# Redesigning a minibinder for a plasmid stabilization protein

The starting design is a 79-residue minibinder that lays three strands and nearby loops against a plasmid stabilization protein from Sphingobacteriaceae. The target sequence may cover just one domain of that protein.

Target: MKLEVRWTPNAEQTFDVIYQFVLEQWGFEIAENLKLKILKTLDQISEQPFLFQESSLKDVRKAVISKYTSLFYEVLENHILLVFFWDNRQQPIF

Starting design: QRSRELELFLFQRRRGGRTRALPVMVIRDLETGERQFMVQYRSNNGPVRIDAEEVVERMRGMTIEEIERYLQELFDRLQ

A model of the two together, with the target as the first chain:
């Protein structure tokens, strides 16, 4: 069963920050490759919602997209909710 | 449906080929009221220059309005 994927405003904004930094640092081809990898991961999650492990945030799972990028998402009754994207090189959170 | 509230503070500046960003996520558990923080600073023209643990500790006692003001001042200093 394939669940619909829905984006929150926070997911959109945090994706844009990461995408823009990759675009500016390494150019269009590398930024687009990151985007394609994200889309592939979203397809995996839509088909296998529990594929990735839970994070320290209650009911939020963490999908590692690349060495430097992770996606935080929730599995809800009828859809997948993307909560935010985050750079893996960031400082610890509480 | 939701058990938490998220507040994203995003400070960024793009000028003359330089890009800097300070994204901060404040996460509040709506059942307990407890808060968690995620802090990142990025610049395409220099090393990372923040102590995220120190920033988190300062934010713990602040209201959302105080956090926004603190982060704005921090971002301005990180030129």
């Amino acid at each position: 069963m394939k669940l619909e994927v829905r984006w929150t405003p926070n997911a959109e904004q945090t994706f844009d920050v990461i995408y823009q930094f990759v675009l500016e640092q390494w150019g269009f081809e590398i930024a687009e490759n990151l985007k394609l990898k994200i889309l592939k991961t979203l397809d995996q999650i839509s088909e296998q919602p529990f594929l990735f492990q839970e994070s320290s945030l209650k009911d939020v799972r963490k999908a590692v997209i690349s060495k430097y990028t992770s996606l935080f998402y929730e599995v809800l009754e009828n859809h997948i909710l993307l909560v935010f994207f985050w750079d893996n090189r960031q400082q610890p959170i509480f | 449906q939701r058990s938490r509230e998220l507040e994203l503070f995003l400070f960024q500046r793009r000028r003359g080929g330089r890009t800097r960003a300070l994204p901060v996520m404040v996460i509040r558990d709506l059942e307990t009221g407890e808060r968690q923080f995620m802090v990142q600073y990025r610049s395409n023209n220099g090393p990372v220059r923040i102590d995220a643990e120190e920033v988190v500790e300062r934010m713990r006692g602040m209201t959302i309005e105080e956090i926004e003001r603190y982060l704005q001042e921090l971002f301005d200093r990180l030129q």

On the binder's first strand, L6 rests against target V83 and F84, while L8 and L10 meet a target helix at Q13, T14 and V17. From the other strands, binder M25 and M38 converge on target F84 and W86. A binder loop carrying Q40, R42 and N44 spans target F21, Q25, D87 and Q90.

Every structure and binding outcome here comes from computation, and nothing was measured. In each round, a script changes binder residues in the best design so far, and the result is compared with that design.

## Round 1: R42F, N44T and A52P

With R42F, N44T and A52P, predicted binding is much stronger. Binder R42 lay against target F21 and formed a salt bridge with D87. F42 gives up the bridge but still touches both residues and also reaches V17, a nonpolar neighbor that plausibly suits an aromatic ring.

Binder position 44 moves from target Q25 to a hydrogen bond with E24, while position 52 stays clear of the target. The credit cannot be divided among the changes, and all three carry forward.

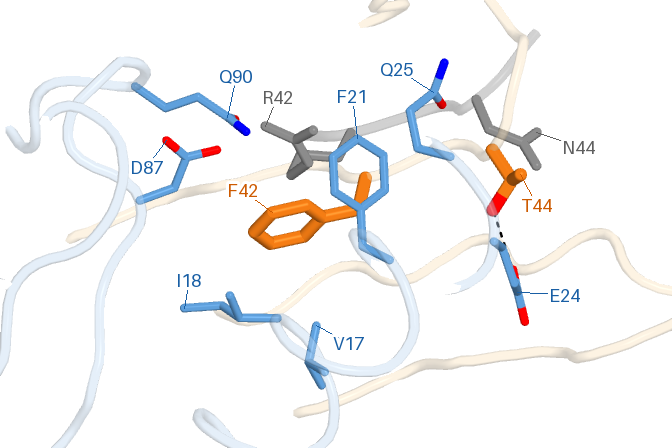
R42F and N44T near target V17, F21, E24, Q25 and D87, with old side chains in gray, new ones in orange and target residues in blue. Only one of the repeated predictions is pictured each time, with dashes for its possible hydrogen bonds; some don't hold up in repeat predictions, and the text doesn't count them.

## Round 2: L8N and V39L

Pairing L8N with V39L lowers predicted affinity sharply. Binder L8 covered target N10, Q13 and T14. Asparagine stays beside N10 and hydrogen-bonds to Q13, but lets go of T14. A polar group must shed water to enter an interface, so the new bond may not repay the lost nonpolar cover. Binder position 39 only grazes the target with either side chain. Both changes are dropped.

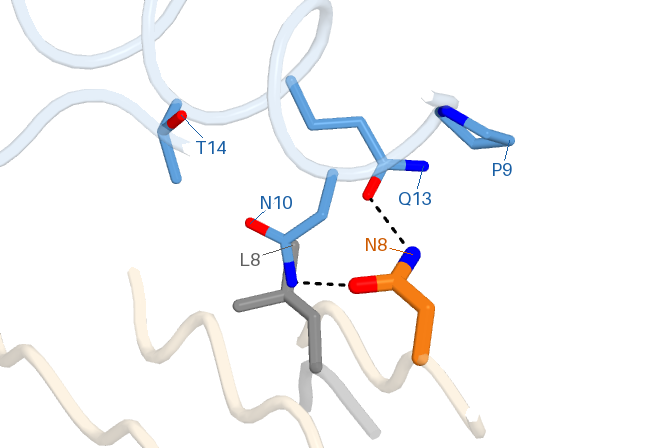
L8N beside target N10, Q13 and T14.

## Round 3: L10F, I27N and F42Y

The combination of L10F, I27N and F42Y is predicted to be very damaging, and is discarded. Binder F10 touches target Q13 and V17 as leucine did, but neighboring L8 loses Q13 and T14, perhaps crowded by the ring. Binder N27 puts a polar amide against target L57, where isoleucine offered a greasy match. Binder Y42 trades target F21 for I18. Any of these could contribute.

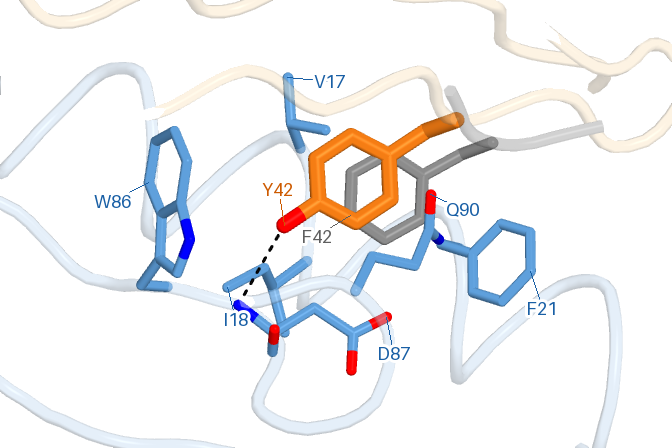
F42Y among target V17, I18, F21 and D87.

## Round 4: Q40L and N45L

Predicted binding is far weaker with Q40L and N45L. Binder L40 still meets target W86, D87 and Q90, but lacks glutamine's hydrogen bond to the D87 backbone. Binder N45 was hydrogen-bonded to target Q25, and L45 loses hold of it altogether. Leucine side chains cannot form hydrogen bonds, which may be why this loop fares poorly with them. Neither is kept.

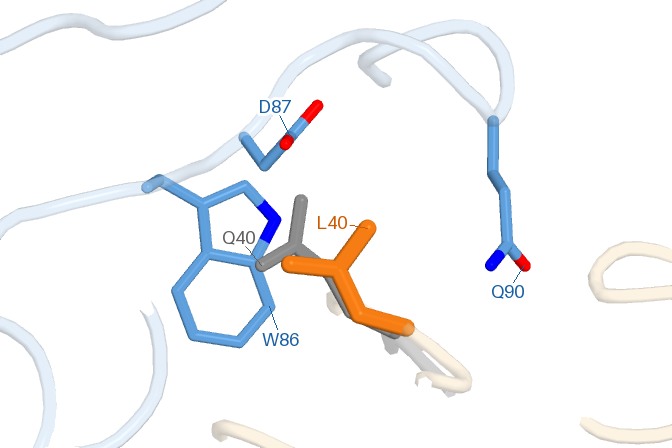
Q40L next to target W86, D87 and Q90.

## Round 5: R18I and F42Y

When R18I accompanies F42Y, predicted affinity decreases. Binder position 18 brushes target E24 before and after, and Y42 keeps phenylalanine's contacts with target V17, F21 and D87. The contacts do not explain the decline. An awkwardly placed hydroxyl or the loss of a positive charge near E24 is possible, and the pair is set aside.

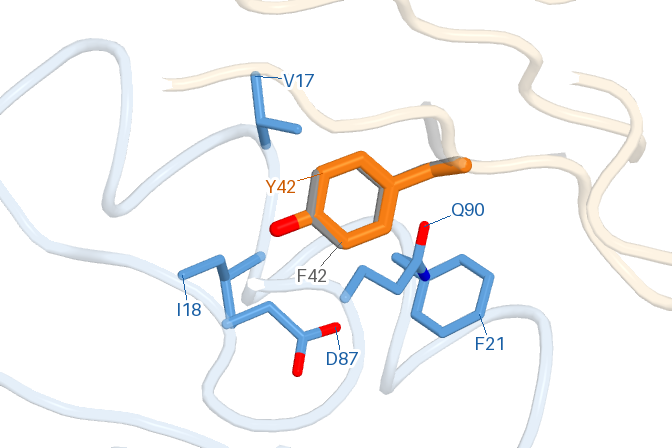
F42Y facing target V17, F21 and D87.

## Round 6: R14K and P23N

R14K and P23N together greatly reduce predicted binding. At binder position 14, the salt bridge switches from target D16 to E24. Binder N23 leans on target W86 more than proline did, but places a polar group against a largely nonpolar ring. Binder T44 and N45 also lose their hydrogen bonds to target E24 and Q25, so the cost may be spread out. The design stays as it was.

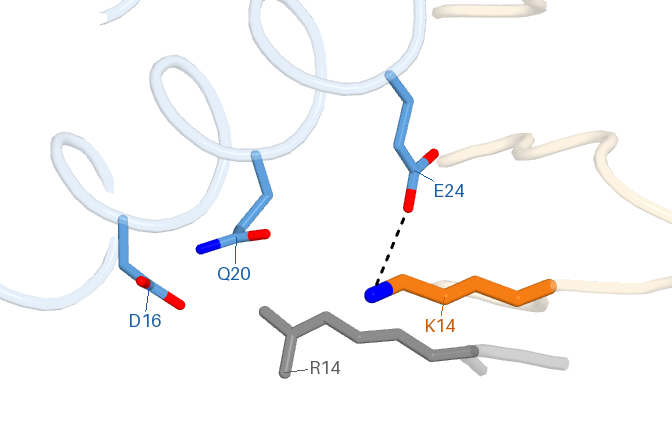
R14K with target D16, Q20 and E24.

## Round 7: Q40T

Q40T alone improves predicted binding. Like glutamine, binder T40 touches target W86, D87 and Q90 and hydrogen-bonds to the D87 backbone. The differences lie nearby: binder P23 and M25 now settle against W86, and T44 meets target F21, although T44 and N45 each give up a hydrogen bond.

A shorter polar side chain may preserve the link to D87 while letting the binder close around the tryptophan. T40 joins the best design so far.

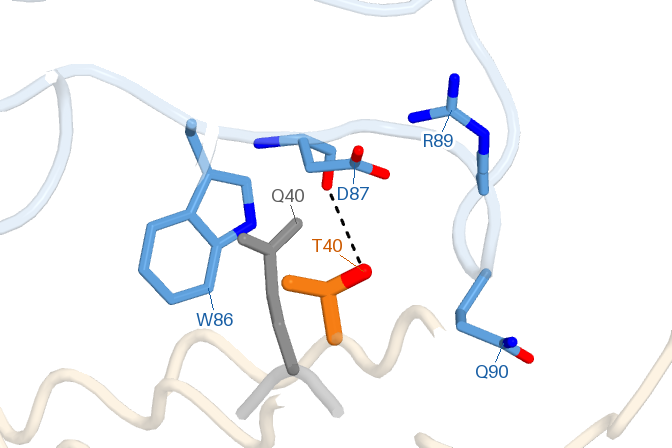
Q40T against target W86, D87 and Q90.

## Round 8: I50L

I50L leaves predicted binding essentially unchanged. Leucine keeps the contact with target Q90, while the backbone hydrogen bonds from binder positions 48 and 50 to that residue disappear. Those bonds seem to matter little here, and I50 stays.

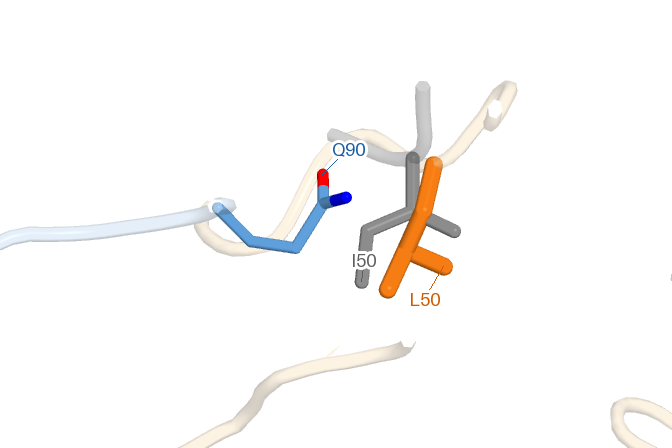
I50L alongside target Q90.

## Round 9: R4N and L6M

Predicted affinity increases with R4N and L6M. Binder N4 retains the hydrogen bond to the target K58 backbone but forfeits arginine's salt bridge with E74. Binder L6 had come to touch target N10 and V83 only lightly, whereas M6 lies against V83 and F84, perhaps helped by its longer, flexible side chain.

The binder's N-terminus also engages, with R2 meeting target L81 and S3 reaching K58 and D59. Both changes carry forward, though their separate effects are unknown.

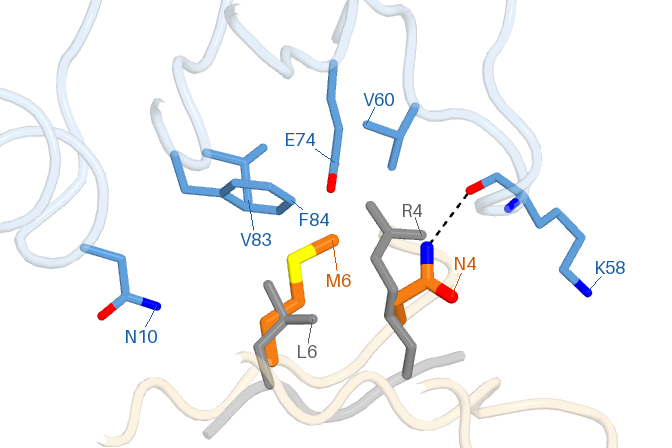
R4N and L6M near target K58, E74, V83 and F84.

## Round 10: L8T, I27M and P52T

Introducing L8T, I27M and P52T weakens predicted binding considerably. The smaller binder T8 keeps target N10 but loses Q13 and T14. Binder M27 only skims target L57, which isoleucine held firmly. Binder T52 picks up target Q91, while T40 loses its bond to D87.

As in round 2, a polar residue at binder position 8 covers less of the helix, a plausible part of the cost. None of the changes is retained.

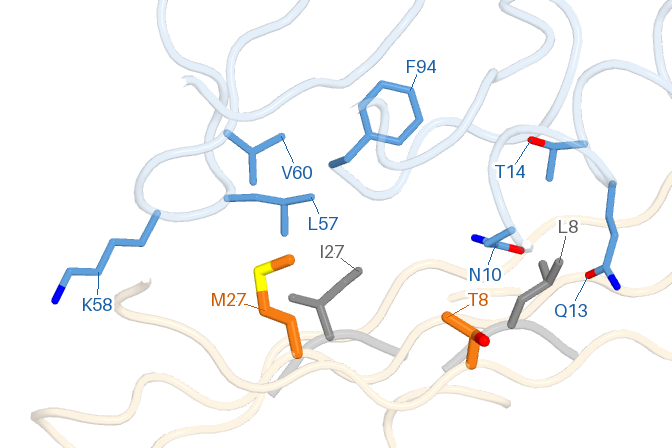
L8T and I27M with target N10, Q13, T14 and L57.

## Round 11: M6E, Q36R and V48I

The set M6E, Q36R and V48I is predicted to be tolerated, with no clear gain. Binder E6 keeps target V83, loses F84 and makes a backbone hydrogen bond to N10. Binder R36 stays against target L57 and adds hydrogen bonding to S56. Binder I48 loses the backbone bond to target Q90, and T40 loses its bond to D87. Gains and losses may cancel, and the best design so far stands.

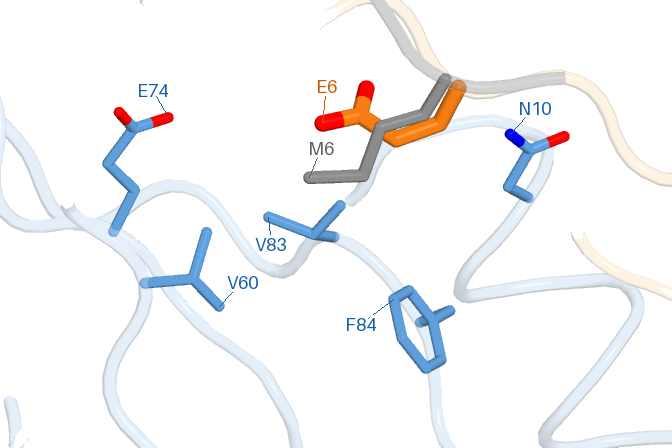
M6E near target N10, V83 and F84.

## Round 12: P23H, V24F and M38L

With P23H, V24F and M38L, predicted affinity falls steeply. Binder H23 leaves target W86 for V17, and F24 loses valine's faint contact with W86. Binder L38 retains target F84 and W86 but exchanges F72 for P92. A looser fit around these aromatic residues is a reasonable explanation, though no single change can be blamed. All three are rejected.

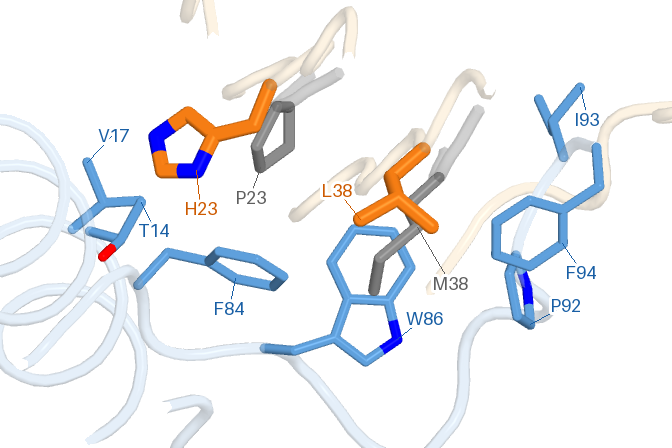
P23H and M38L around target V17, F84, W86 and P92.

## Round 13: R18H, P23V and D29Q

Predicted binding holds steady under R18H, P23V and D29Q, which are not adopted. Binder H18 loses a marginal contact with target E24. Binder Q29 moves against target K58, while E31 loses its salt bridge to that lysine.

Binder V23 preserves proline's contact with target W86. Set beside the asparagine and histidine variants, this suggests that a small nonpolar residue suits the spot.

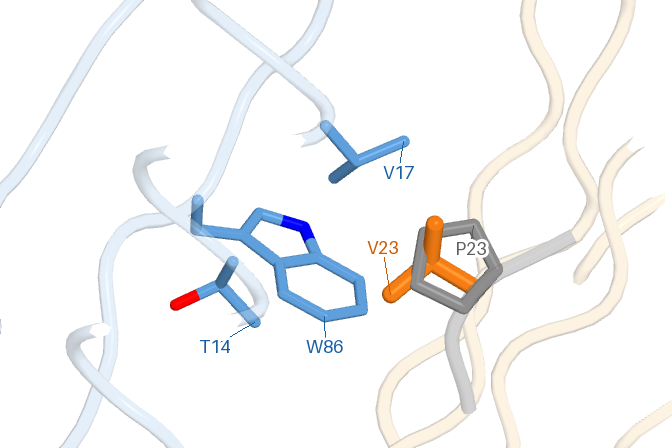
P23V beside target V17 and W86.

## Round 14: T40N

T40N makes no appreciable difference to predicted binding. Binder N40 touches target W86 and hydrogen-bonds to the D87 backbone just as threonine does, supporting the idea that this position favors a short polar side chain. T40 remains in place.

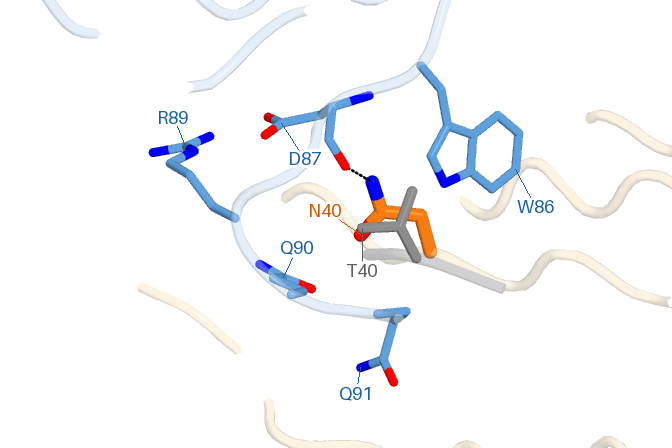
T40N next to target W86 and D87.

## Round 15: S3T, M25N and V39A

S3T, M25N and V39A bring a large drop in predicted affinity. Binder T3 reproduces serine's contacts with target K58 and D59. Binder N25 keeps target F84 but loses W86, as do P23 and T40. Binder A39, in place of a valine that grazed W86, engages target I93 and F94.

Those new contacts apparently cannot make up for uncovering the tryptophan. The changes go no further.

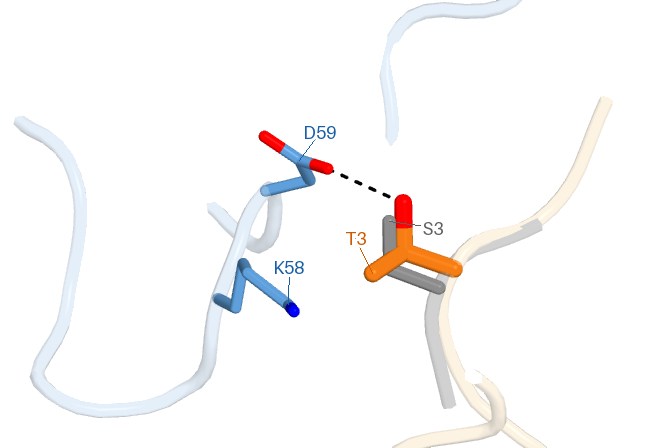
S3T against target K58 and D59.

## Round 16: M6V, Y41Q and R49M

Predicted binding is reduced by M6V, Y41Q and R49M, so they are left behind. Binder V6 keeps target V83, loses F84 and gains a backbone bond to N10. Binder Q41 and M49 disengage, removing hydrogen bonds to target Q90 and R89, respectively.

Since E6 showed the same contacts in a tolerated design, the loop changes are the likelier cause, though they are not tested separately.

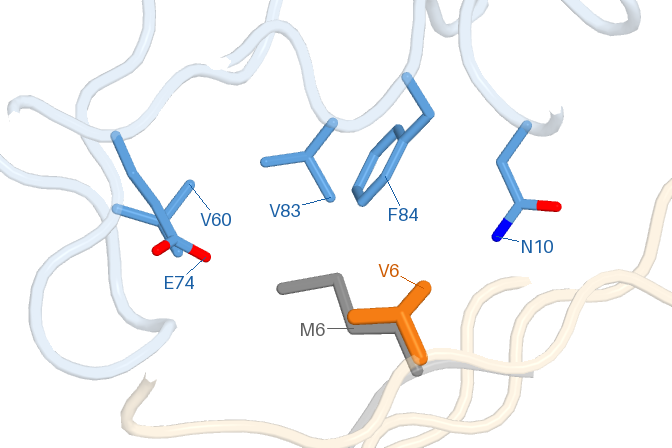
M6V near target N10, V83 and F84.

## Round 17: M25V and Q36H

The pair M25V and Q36H gives weaker predicted binding. Binder V25 still touches target F84 and W86, though a shorter side chain may fill that space less well. Binder H36 leaves target L57 and only brushes F94, and T40 loses its bond to D87. Which loss matters is unclear, and neither change is kept.

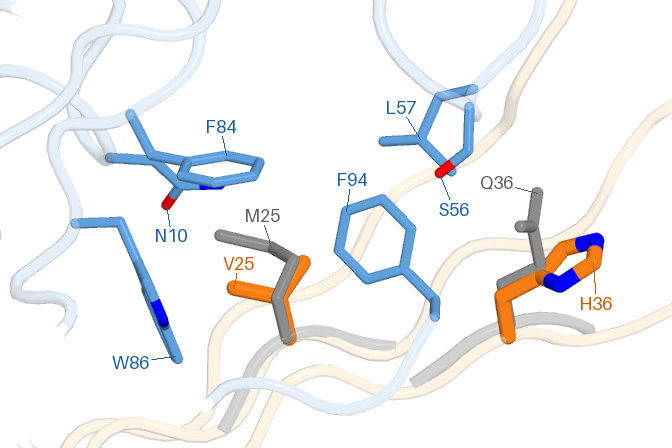
M25V and Q36H with target L57, F84, W86 and F94.

## Round 18: M38S

On its own, M38S is predicted to be damaging. Binder M38 spanned target F72, F84 and W86. Serine hydrogen-bonds to W86 and touches F94, but reaches neither F72 nor F84, and binder T40 again loses its bond to D87. A small hydroxyl seems a poor substitute for a long nonpolar side chain among aromatic rings. M38 stays.

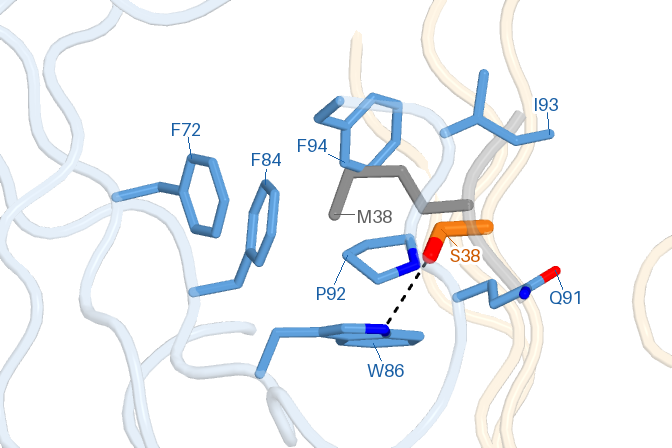
M38S among target F72, F84, W86 and F94.

## The final design

The overall best is the design from round 9, carrying R4N, L6M, Q40T, R42F, N44T and A52P. Its predicted binding is much stronger than that of the starting design, and its interface is modelled with confidence.

Final design: QRSNEMELFLFQRRRGGRTRALPVMVIRDLETGERQFMVTYFSTNGPVRIDPEEVVERMRGMTIEEIERYLQELFDRLQ

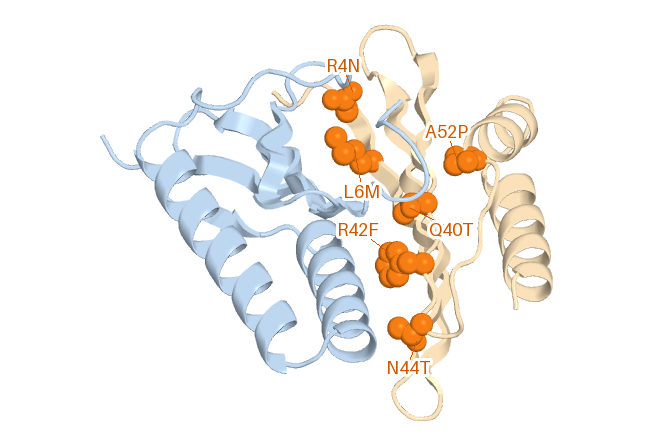
The final complex, with the target in pale blue, the binder in pale orange and side chains that differ from the start as orange spheres.

## What this target wants

The predictions favor nonpolar cover over target F72, F84 and W86. That means methionine at binder position 38, probably methionine at 25, and a small nonpolar residue such as proline or valine at 23. Beside them, binder position 40 does best with a short polar side chain, threonine or asparagine, that can reach the target D87 backbone. The evidence for 38 and 40 is firmest because they were changed alone.

Grouped changes suggest keeping binder L8 and L10 along the target helix, I27 against target L57, and F42 against target V17 and F21. Binder M6 fits target V83 and F84, though that position appears more forgiving. Around the edge, the models favor retaining the hydrogen bonds from binder S3 and N4 to target D59 and K58, and from binder Y41 and R49 to target Q90 and R89.

The predictions argue against polar replacements at binder positions 8, 23, 25, 27 and 38, against leucines at 40 and 45 together, and tentatively against tyrosine at 42. Here, designs that give up a salt bridge can come out ahead, while those that trade nonpolar cover for a new hydrogen bond often fall behind.